The surface covered by the binder was a patchwork of helix, loop and strand, with exposed hydrophobic side chains lying among polar and charged ones. It belonged to the cellular retinoic acid-binding protein 2-like protein of Amphiura filiformis. The binder was a 63-residue minibinder with two helices joined by a loop.

Target sequence: MAANKFLGHYKMESSDNLEEFMKTLGVNIVLRKIGMSSYPDLTVEQIEGDHYKIHEWTMVKSHIWDFTLGQEFKDKTVDGRNVLTTIKIEGDKLVQIEKPASGKGKVPSYTWELKDNNDLHITYELEGVICNREYKRLK

Starting binder sequence: MTKREIRREIRKTLRRIDRTAAKLARVTRRQSPDSPAAKRLQARQDVNLDRIIDLQAQLDALN

Here is the predicted structure of the unmutated complex.
Amino acid sequence: MAANKFLGHYKMESSDNLEEFMKTLGVNIVLRKIGMSSYPDLTVEQIEGDHYKIHEWTMVKSHIWDFTLGQEFKDKTVDGRNVLTTIKIEGDKLVQIEKPASGKGKVPSYTWELKDNNDLHITYELEGVICNREYKRLK
Amino acid sequence: MTKREIRREIRKTLRRIDRTAAKLARVTRRQSPDSPAAKRLQARQDVNLDRIIDLQAQLDALN
Repeated sequence: MAANKFLGHYKMESSDNLEEFMKTLGVNIVLRKIGMSSYPDLTVEQIEGDHYKIHEWTMVKSHIWDFTLGQEFKDKTVDGRNVLTTIKIEGDKLVQIEKPASGKGKVPSYTWELKDNNDLHITYELEGVICNREYKRLK
Repeated sequence: MTKREIRREIRKTLRRIDRTAAKLARVTRRQSPDSPAAKRLQARQDVNLDRIIDLQAQLDALN
């Protein structure tokens, strides 16, 4: 499975432009401050076949994406948006898109890429605003 | 609630978040992030964050 190269456990080391991304997404100032001081862990597990689970957590926030690759699913984001999310493989990358469940609102996307040293780079994108996040692989 | 009261409740909730985070860090070190004790504290944080979202929405409505 092309997604299996992402299996593992990562710890965020750095984030660039996260506050501007969160402002553009409409995240309130209190949650933005919490996010700016957060260095999450990420785990990616294969449950069975193309069924995966991603867990992002800090001591403040925890979120699980439980999904089948390419199949849209309902979710409520940590900042409170009700979304329809799709997570799929495009070439060598994992791409996540969050559409508002209501049909009106922001549509951010998140692209995962493995670097040559197997560390993880995730690009957050919304309306031309780019946030770059770097994670070290722990396992 | 008045703006002053809402801001007070936000500060109180943030302190609760910090205390719960400290407990969760200790539990995670001793056990695991998947332990029953860690899951209970994670659920408490979910409640705390929902409270922040609600309080901030109330404050924004008064501005």

All structures and outcomes were computed rather than measured, with each effect judged by comparing how the predicted interfaces were rated. Every candidate carried one replacement in the parent sequence, meaning the best design up to that point.

Q42S shortened Gln42, on the binder's second helix, which only grazed the target's Ser62. The candidate underperformed the parent sequence in silico and was dropped. Serine made the same marginal contact, so the contacts did not explain the loss.

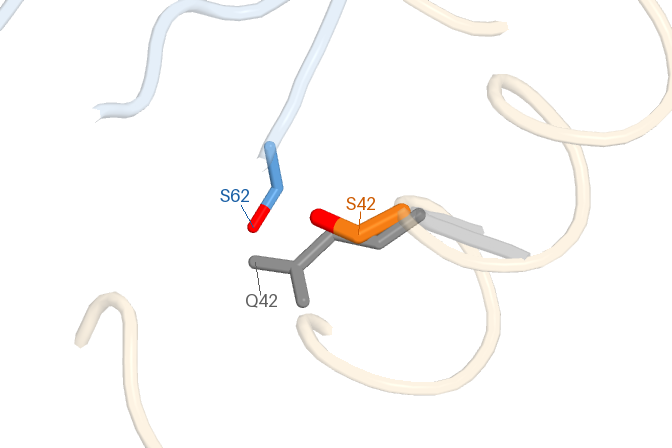
Q42S is shown beside target Ser62, with the old side chain in gray, the new one in orange and the target in blue. In every panel, a dashed line is a polar contact in that particular model; the text counts only contacts that most of the models share.

I10F put an aromatic ring on the first helix, where Ile10 had just reached the target's Val30. This candidate underperformed by a wide margin and could not be placed on the target with confidence. A rigid ring may have been too bulky there, although no reliable contacts were available to check that.

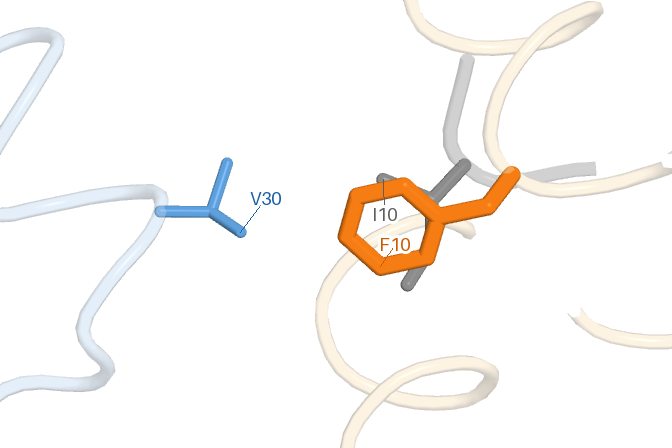
The I10F replacement is shown with target Val30.

Q56L exchanged an amide for a hydrocarbon side chain late in the second helix, where Gln56 rested against the target's Asn28. It outperformed the parent sequence in silico and was carried forward. Leu56 kept the Asn28 contact and also met Val30 and Leu31 on a target helix. Nearby, binder Ile53 gained contact with target Gly80, while binder Ile52 eased away from Val30. The benefit probably came from covering exposed hydrophobic side chains with a partner of like chemistry.

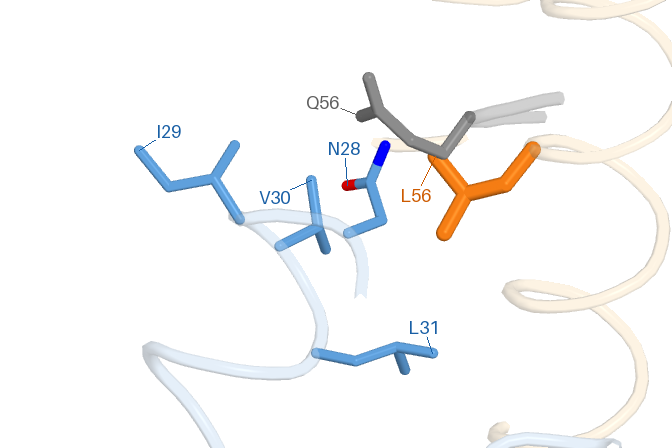
Q56L is shown with target Asn28, Ile29, Val30 and Leu31.

D46H replaced Asp46 on the second helix, whose carboxylate formed a salt bridge with the target's Lys61. In silico, the candidate greatly underperformed the parent sequence. His46 made only a faint contact with target Ser62, and the bridge was gone. Histidine is mostly uncharged at neutral pH, so the likely cost was the loss of a negative partner for the lysine.

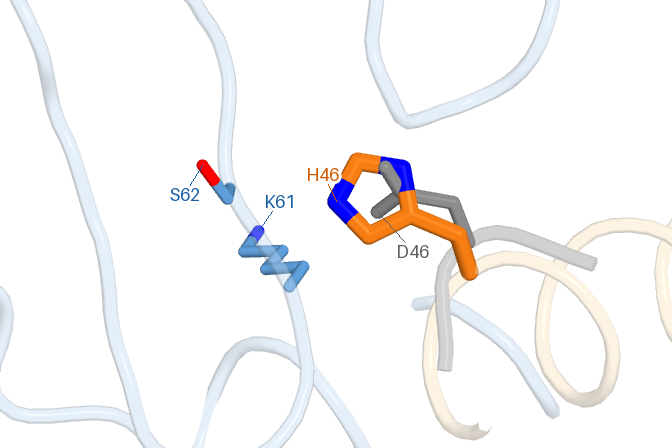
D46H appears next to target Lys61 and Ser62.

I52F enlarged Ile52, a second-helix residue in loose contact with the target's Val30 and Leu31. The replacement underperformed heavily, and no dependable binding arrangement emerged. Phenylalanine is hydrophobic like isoleucine, which suggested that its size or flat shape was the difficulty.

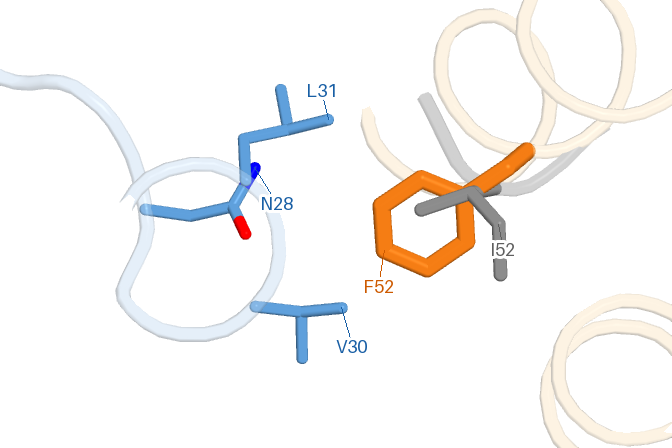
I52F is drawn with target Asn28, Val30 and Leu31.

Q45F altered the middle of the second helix, where Gln45 hydrogen-bonded to the backbone of target Met59 and lay against Val60 in the same target loop. The parent sequence far outperformed this candidate in silico. The variant's position on the target was uncertain. A phenyl ring cannot supply that hydrogen bond, and it may have left a backbone polar group covered but unpaired.

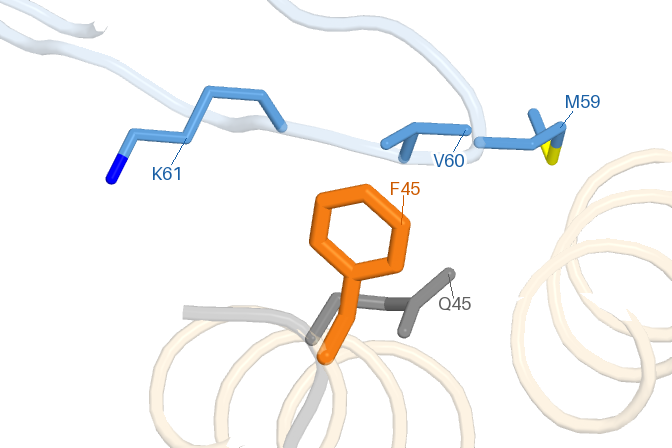
Q45F is overlaid on the parent's pose, with target Met59, Val60 and Lys61.

L49E introduced a negative charge one helical turn further along, where binder Leu49 leaned on the target's Lys61. It underperformed severely, and the predicted complex was unreliable. A neighboring lysine might seem to invite an acid, but lysine also has a long hydrocarbon stem. Leucine probably used that nonpolar surface, where a carboxylate would have been costly to shield from water.

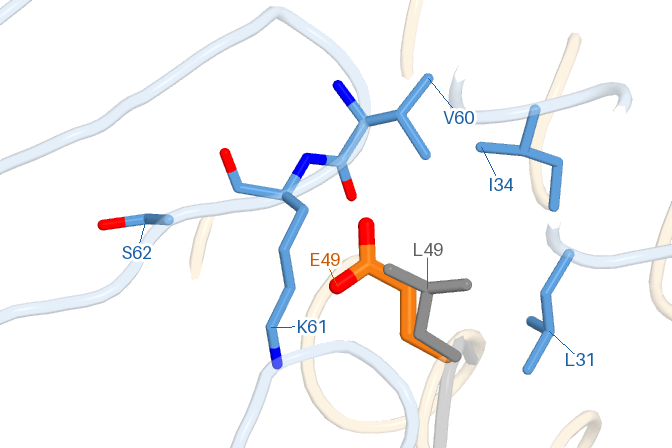
L49E is superimposed on the parent's pose, with target Leu31, Ile34, Val60, Lys61 and Ser62.

A21K placed a long, charged side chain on the first helix, where Ala21 sat against the target's Met59. The candidate performed on a par with the parent sequence and was not retained. Lys21 still touched Met59. Elsewhere, binder Asp46 gained a hydrogen bond to the backbone of target Ser62, and binder Asp50 a salt bridge with target Lys61. These additions brought no clear benefit, a reminder that extra modelled contacts need not improve a design.

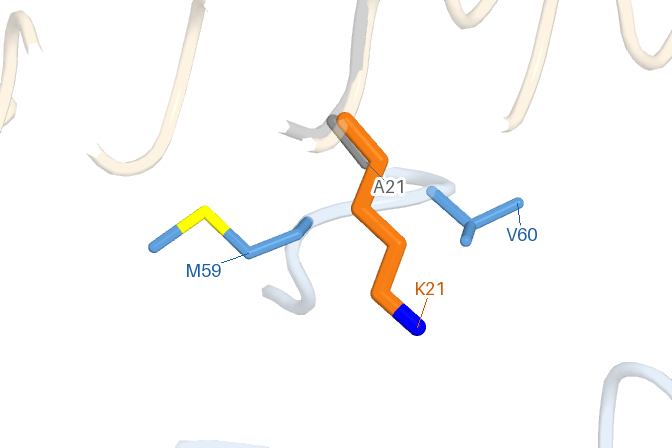
A21K is shown alongside target Met59 and Val60.

Q45V put a small, branched side chain in place of binder Gln45, the residue that bonded to the target's Met59 backbone and contacted Val60. The candidate underperformed sharply in silico, with no trustworthy placement on the target. Since a large and a small hydrophobic residue had both fared poorly here, the missing amide and its hydrogen bond offered a simpler explanation than bulk.

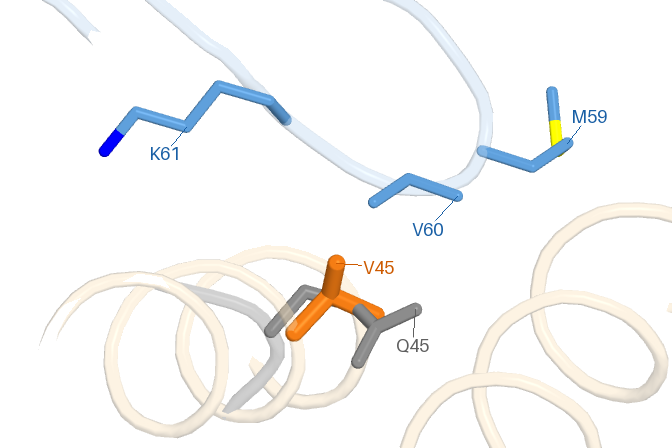
Q45V is laid onto the parent's pose, with target Met59, Val60 and Lys61.

L56F substituted a ring for binder Leu56, which covered the target's Asn28, Val30 and Leu31. By a large margin, it underperformed the parent sequence. The prediction did not settle on a credible complex. Hydrophobicity alone was apparently insufficient here, and the flat ring may have fitted the patch less well than a forked aliphatic chain.

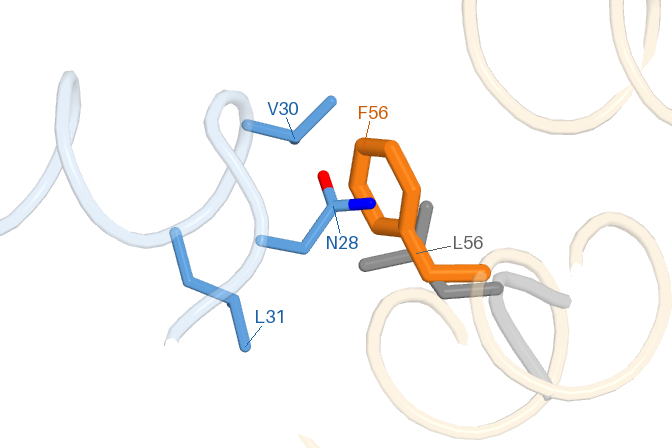
L56F is overlaid on the parent's pose, with target Asn28, Val30 and Leu31.

A25V added two methyl groups to Ala25, another first-helix residue in contact with the target's Met59. This candidate underperformed in silico. Val25 still met Met59, so no lost contact accounted for the result. Crowding, or valine's weaker preference for a helix, may have contributed.

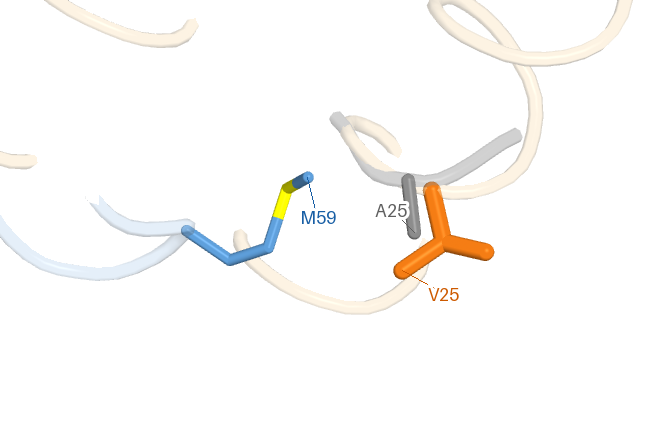
The A25V replacement is drawn beside target Met59.

L56K brought a positive charge to the place where binder Leu56 met the target's Asn28, Val30 and Leu31. The parent sequence outperformed it by a long way, and the variant had no convincing docked position. An ammonium group was probably a poor match for the two hydrophobic side chains on the target helix.

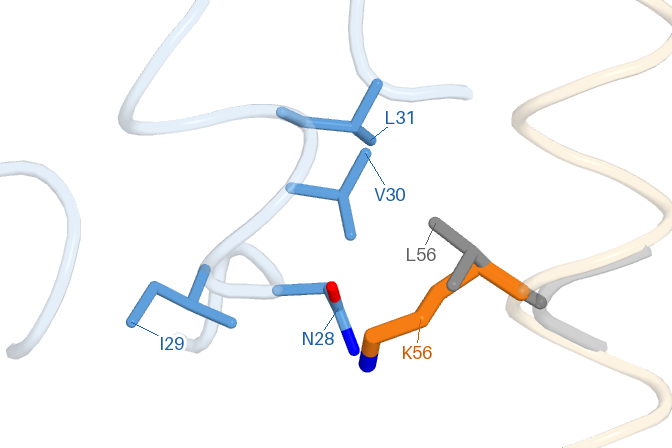
L56K is superimposed on the parent's pose, with target Asn28, Ile29, Val30 and Leu31.

T28I removed a hydroxyl and added hydrocarbon on the first helix, where Thr28 lightly brushed the target's Met59. In silico, the candidate roughly matched the parent sequence, which stayed unchanged. Ile28 made fuller contact with Met59 and reached target Trp57. The contacts did not reveal why this extra packing made so little difference.

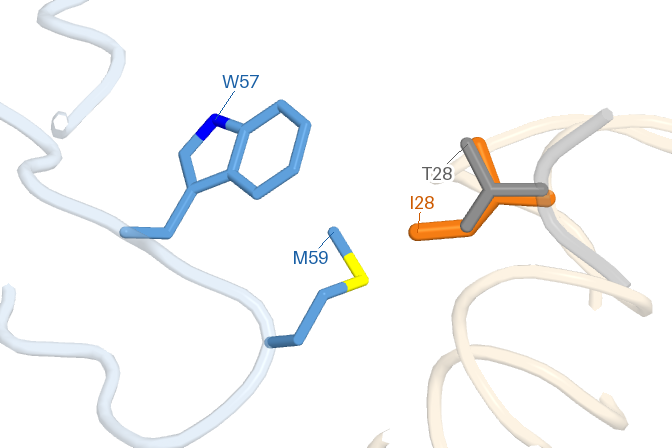
T28I appears with target Trp57 and Met59.

I52L changed the branching of binder Ile52, which only skimmed the target's Val30 and Leu31. The candidate outperformed the parent sequence in silico and took its place, now carrying both Q56L and I52L. Leu52 packed against both target residues. Leucine has the same volume as isoleucine but branches further from the backbone, which probably brought its methyl groups up to the target without the bulk of phenylalanine. Its greater helix preference may also have helped.

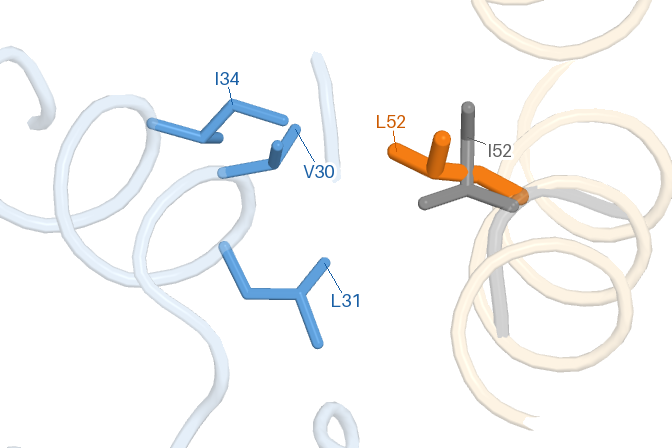
I52L is shown with target Val30, Leu31 and Ile34.

L56Q restored the starting glutamine in place of binder Leu56, which still contacted the target's Asn28, Val30 and Leu31. The reversion underperformed dramatically, leaving the binding geometry in doubt. Leu52 thus did not make Leu56 dispensable, and the two leucines seemed to share the work of covering this patch.

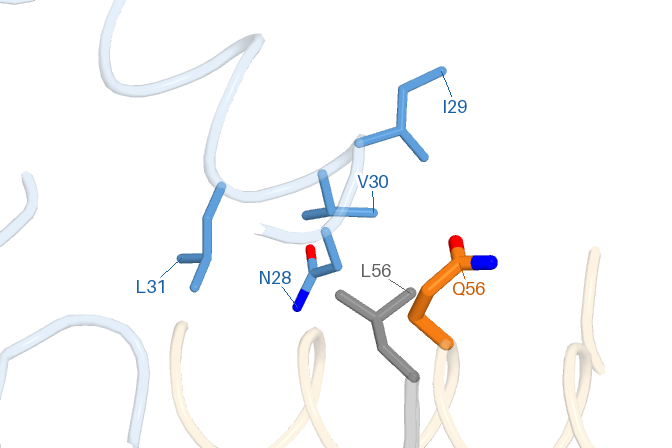
L56Q is drawn with target Asn28, Ile29, Val30 and Leu31.

P33M changed the loop between the binder's helices, where Pro33 lay against the target's Trp57. The candidate was about level with the parent sequence in silico, and proline stayed. Met33 contacted the same tryptophan, suggesting that either nonpolar side chain could serve and that proline's rigidity was not essential.

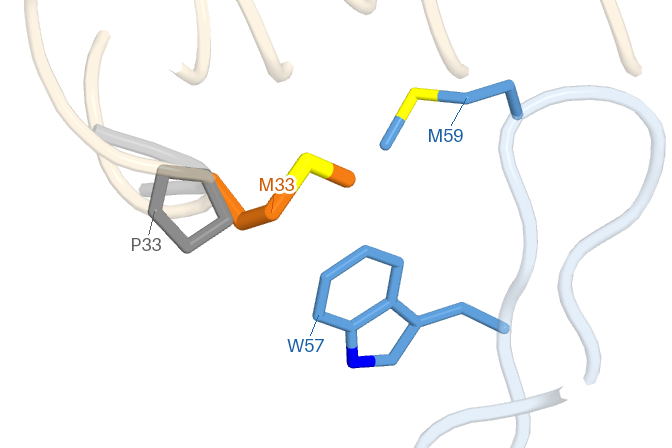
P33M is shown near target Trp57 and Met59.

L52M swapped binder Leu52, seated against the target's Val30 and Leu31, for an unbranched, flexible side chain. It underperformed the parent sequence. Met52 kept the contact with Val30 but lost the one with Leu31. Together with the isoleucine and phenylalanine results, this implied that the position depended on a shape able to engage both target residues.

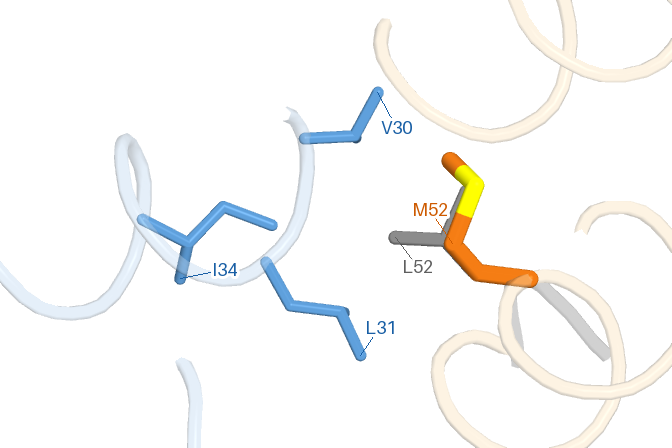
L52M appears beside target Val30, Leu31 and Ile34.

I53K put a positive charge on the second helix, where Ile53 touched the target's Leu31 and Asp79. In silico, this replacement underperformed by a wide margin. Lys53 retained the Leu31 contact and hydrogen-bonded to the backbone of target Val78, but formed no salt bridge with Asp79. Binder Leu52 also lost its contact with Leu31. The new polar bond apparently could not make up for the disturbed hydrophobic packing.

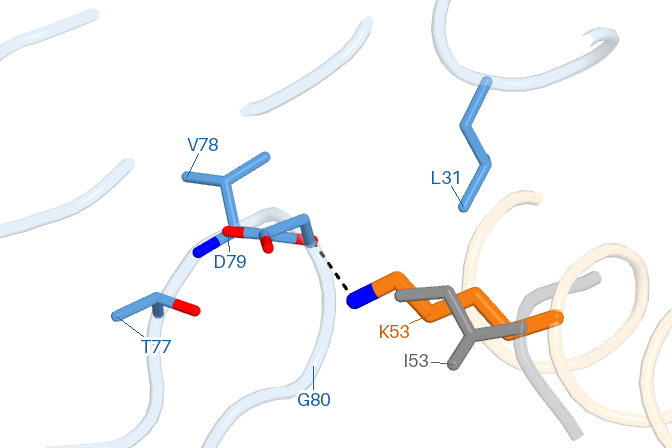
I53K is shown with target Leu31, Thr77, Val78, Asp79 and Gly80.

Q42Y installed a phenol ring in place of binder Gln42, which in this parent sequence rested on the target's Ser62. The candidate outperformed its parent in silico, and the replacement was kept. Tyr42 lay against target Lys61 and Ser62 and hydrogen-bonded to the backbone of target Thr58. The model also gained salt bridges from binder Asp46 to target Lys61 and from binder Asp50 to target Lys76, plus contact between binder Leu49 and target Val60. The Asp46 and Leu49 contacts had appeared in earlier models, so they were recovered rather than new. Tyrosine probably helped by combining a broad packing surface with a far-reaching hydroxyl, neither of which the short serine had offered.

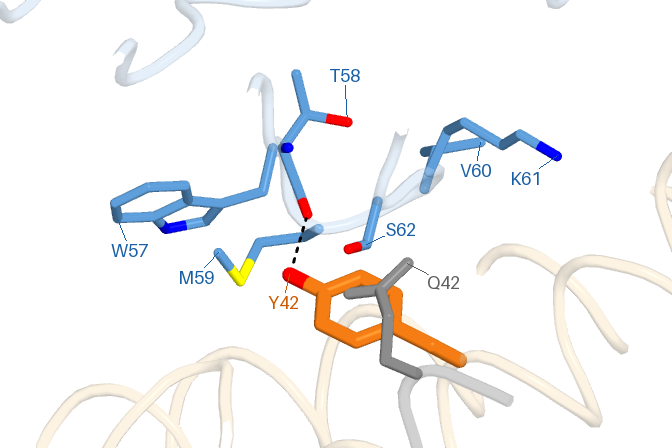
Q42Y is drawn with target Trp57, Thr58, Met59, Val60, Lys61 and Ser62.

The best design overall combined Q42Y, I52L and Q56L. It far outperformed the starting binder in silico, and its interface was predicted with confidence.

Final binder sequence: MTKREIRREIRKTLRRIDRTAAKLARVTRRQSPDSPAAKRLYARQDVNLDRLIDLLAQLDALN

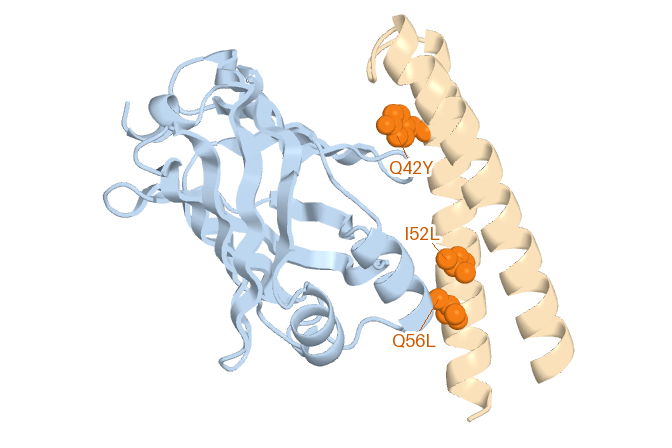
The whole final complex is shown with the target in pale blue, the binder in pale orange and the side chains changed by Q42Y, I52L and Q56L as orange spheres.

The predictions favored a binder whose second helix served two different parts of the target. At the helical patch formed by target Val30 and Leu31, they favored branched aliphatic side chains: leucine at binder positions 52 and 56, and isoleucine at 53. Along the target stretch from Thr58 to Ser62, they favored side chains that could hydrogen-bond to the backbone, namely binder Tyr42 and Gln45. Target Lys61 was best met in two ways, by an acid at binder position 46 and by hydrophobic packing from Leu49. Binder Asp50 added a modelled salt bridge to target Lys76, though its contribution was never isolated.

The rest of the binder supplied mainly nonpolar contacts, with Leu14 on target Val30, Ile17 on target Val60, Ala21, Leu24 and Ala25 around target Met59, and Pro33 on target His55 and Trp57. Binder positions 21, 28 and 33 each tolerated the one replacement tried, without clear gain. The changes to avoid in the binder, according to the predictions, were phenylalanine at 10, 52 or 56, methionine at 52, valine at 25 and serine at 42, along with removal of the amide at 45 or the acid at 46. They also disfavored glutamine at 56 and the charged residues tried at 49, 53 and 56, even where an opposite charge lay close by on the target.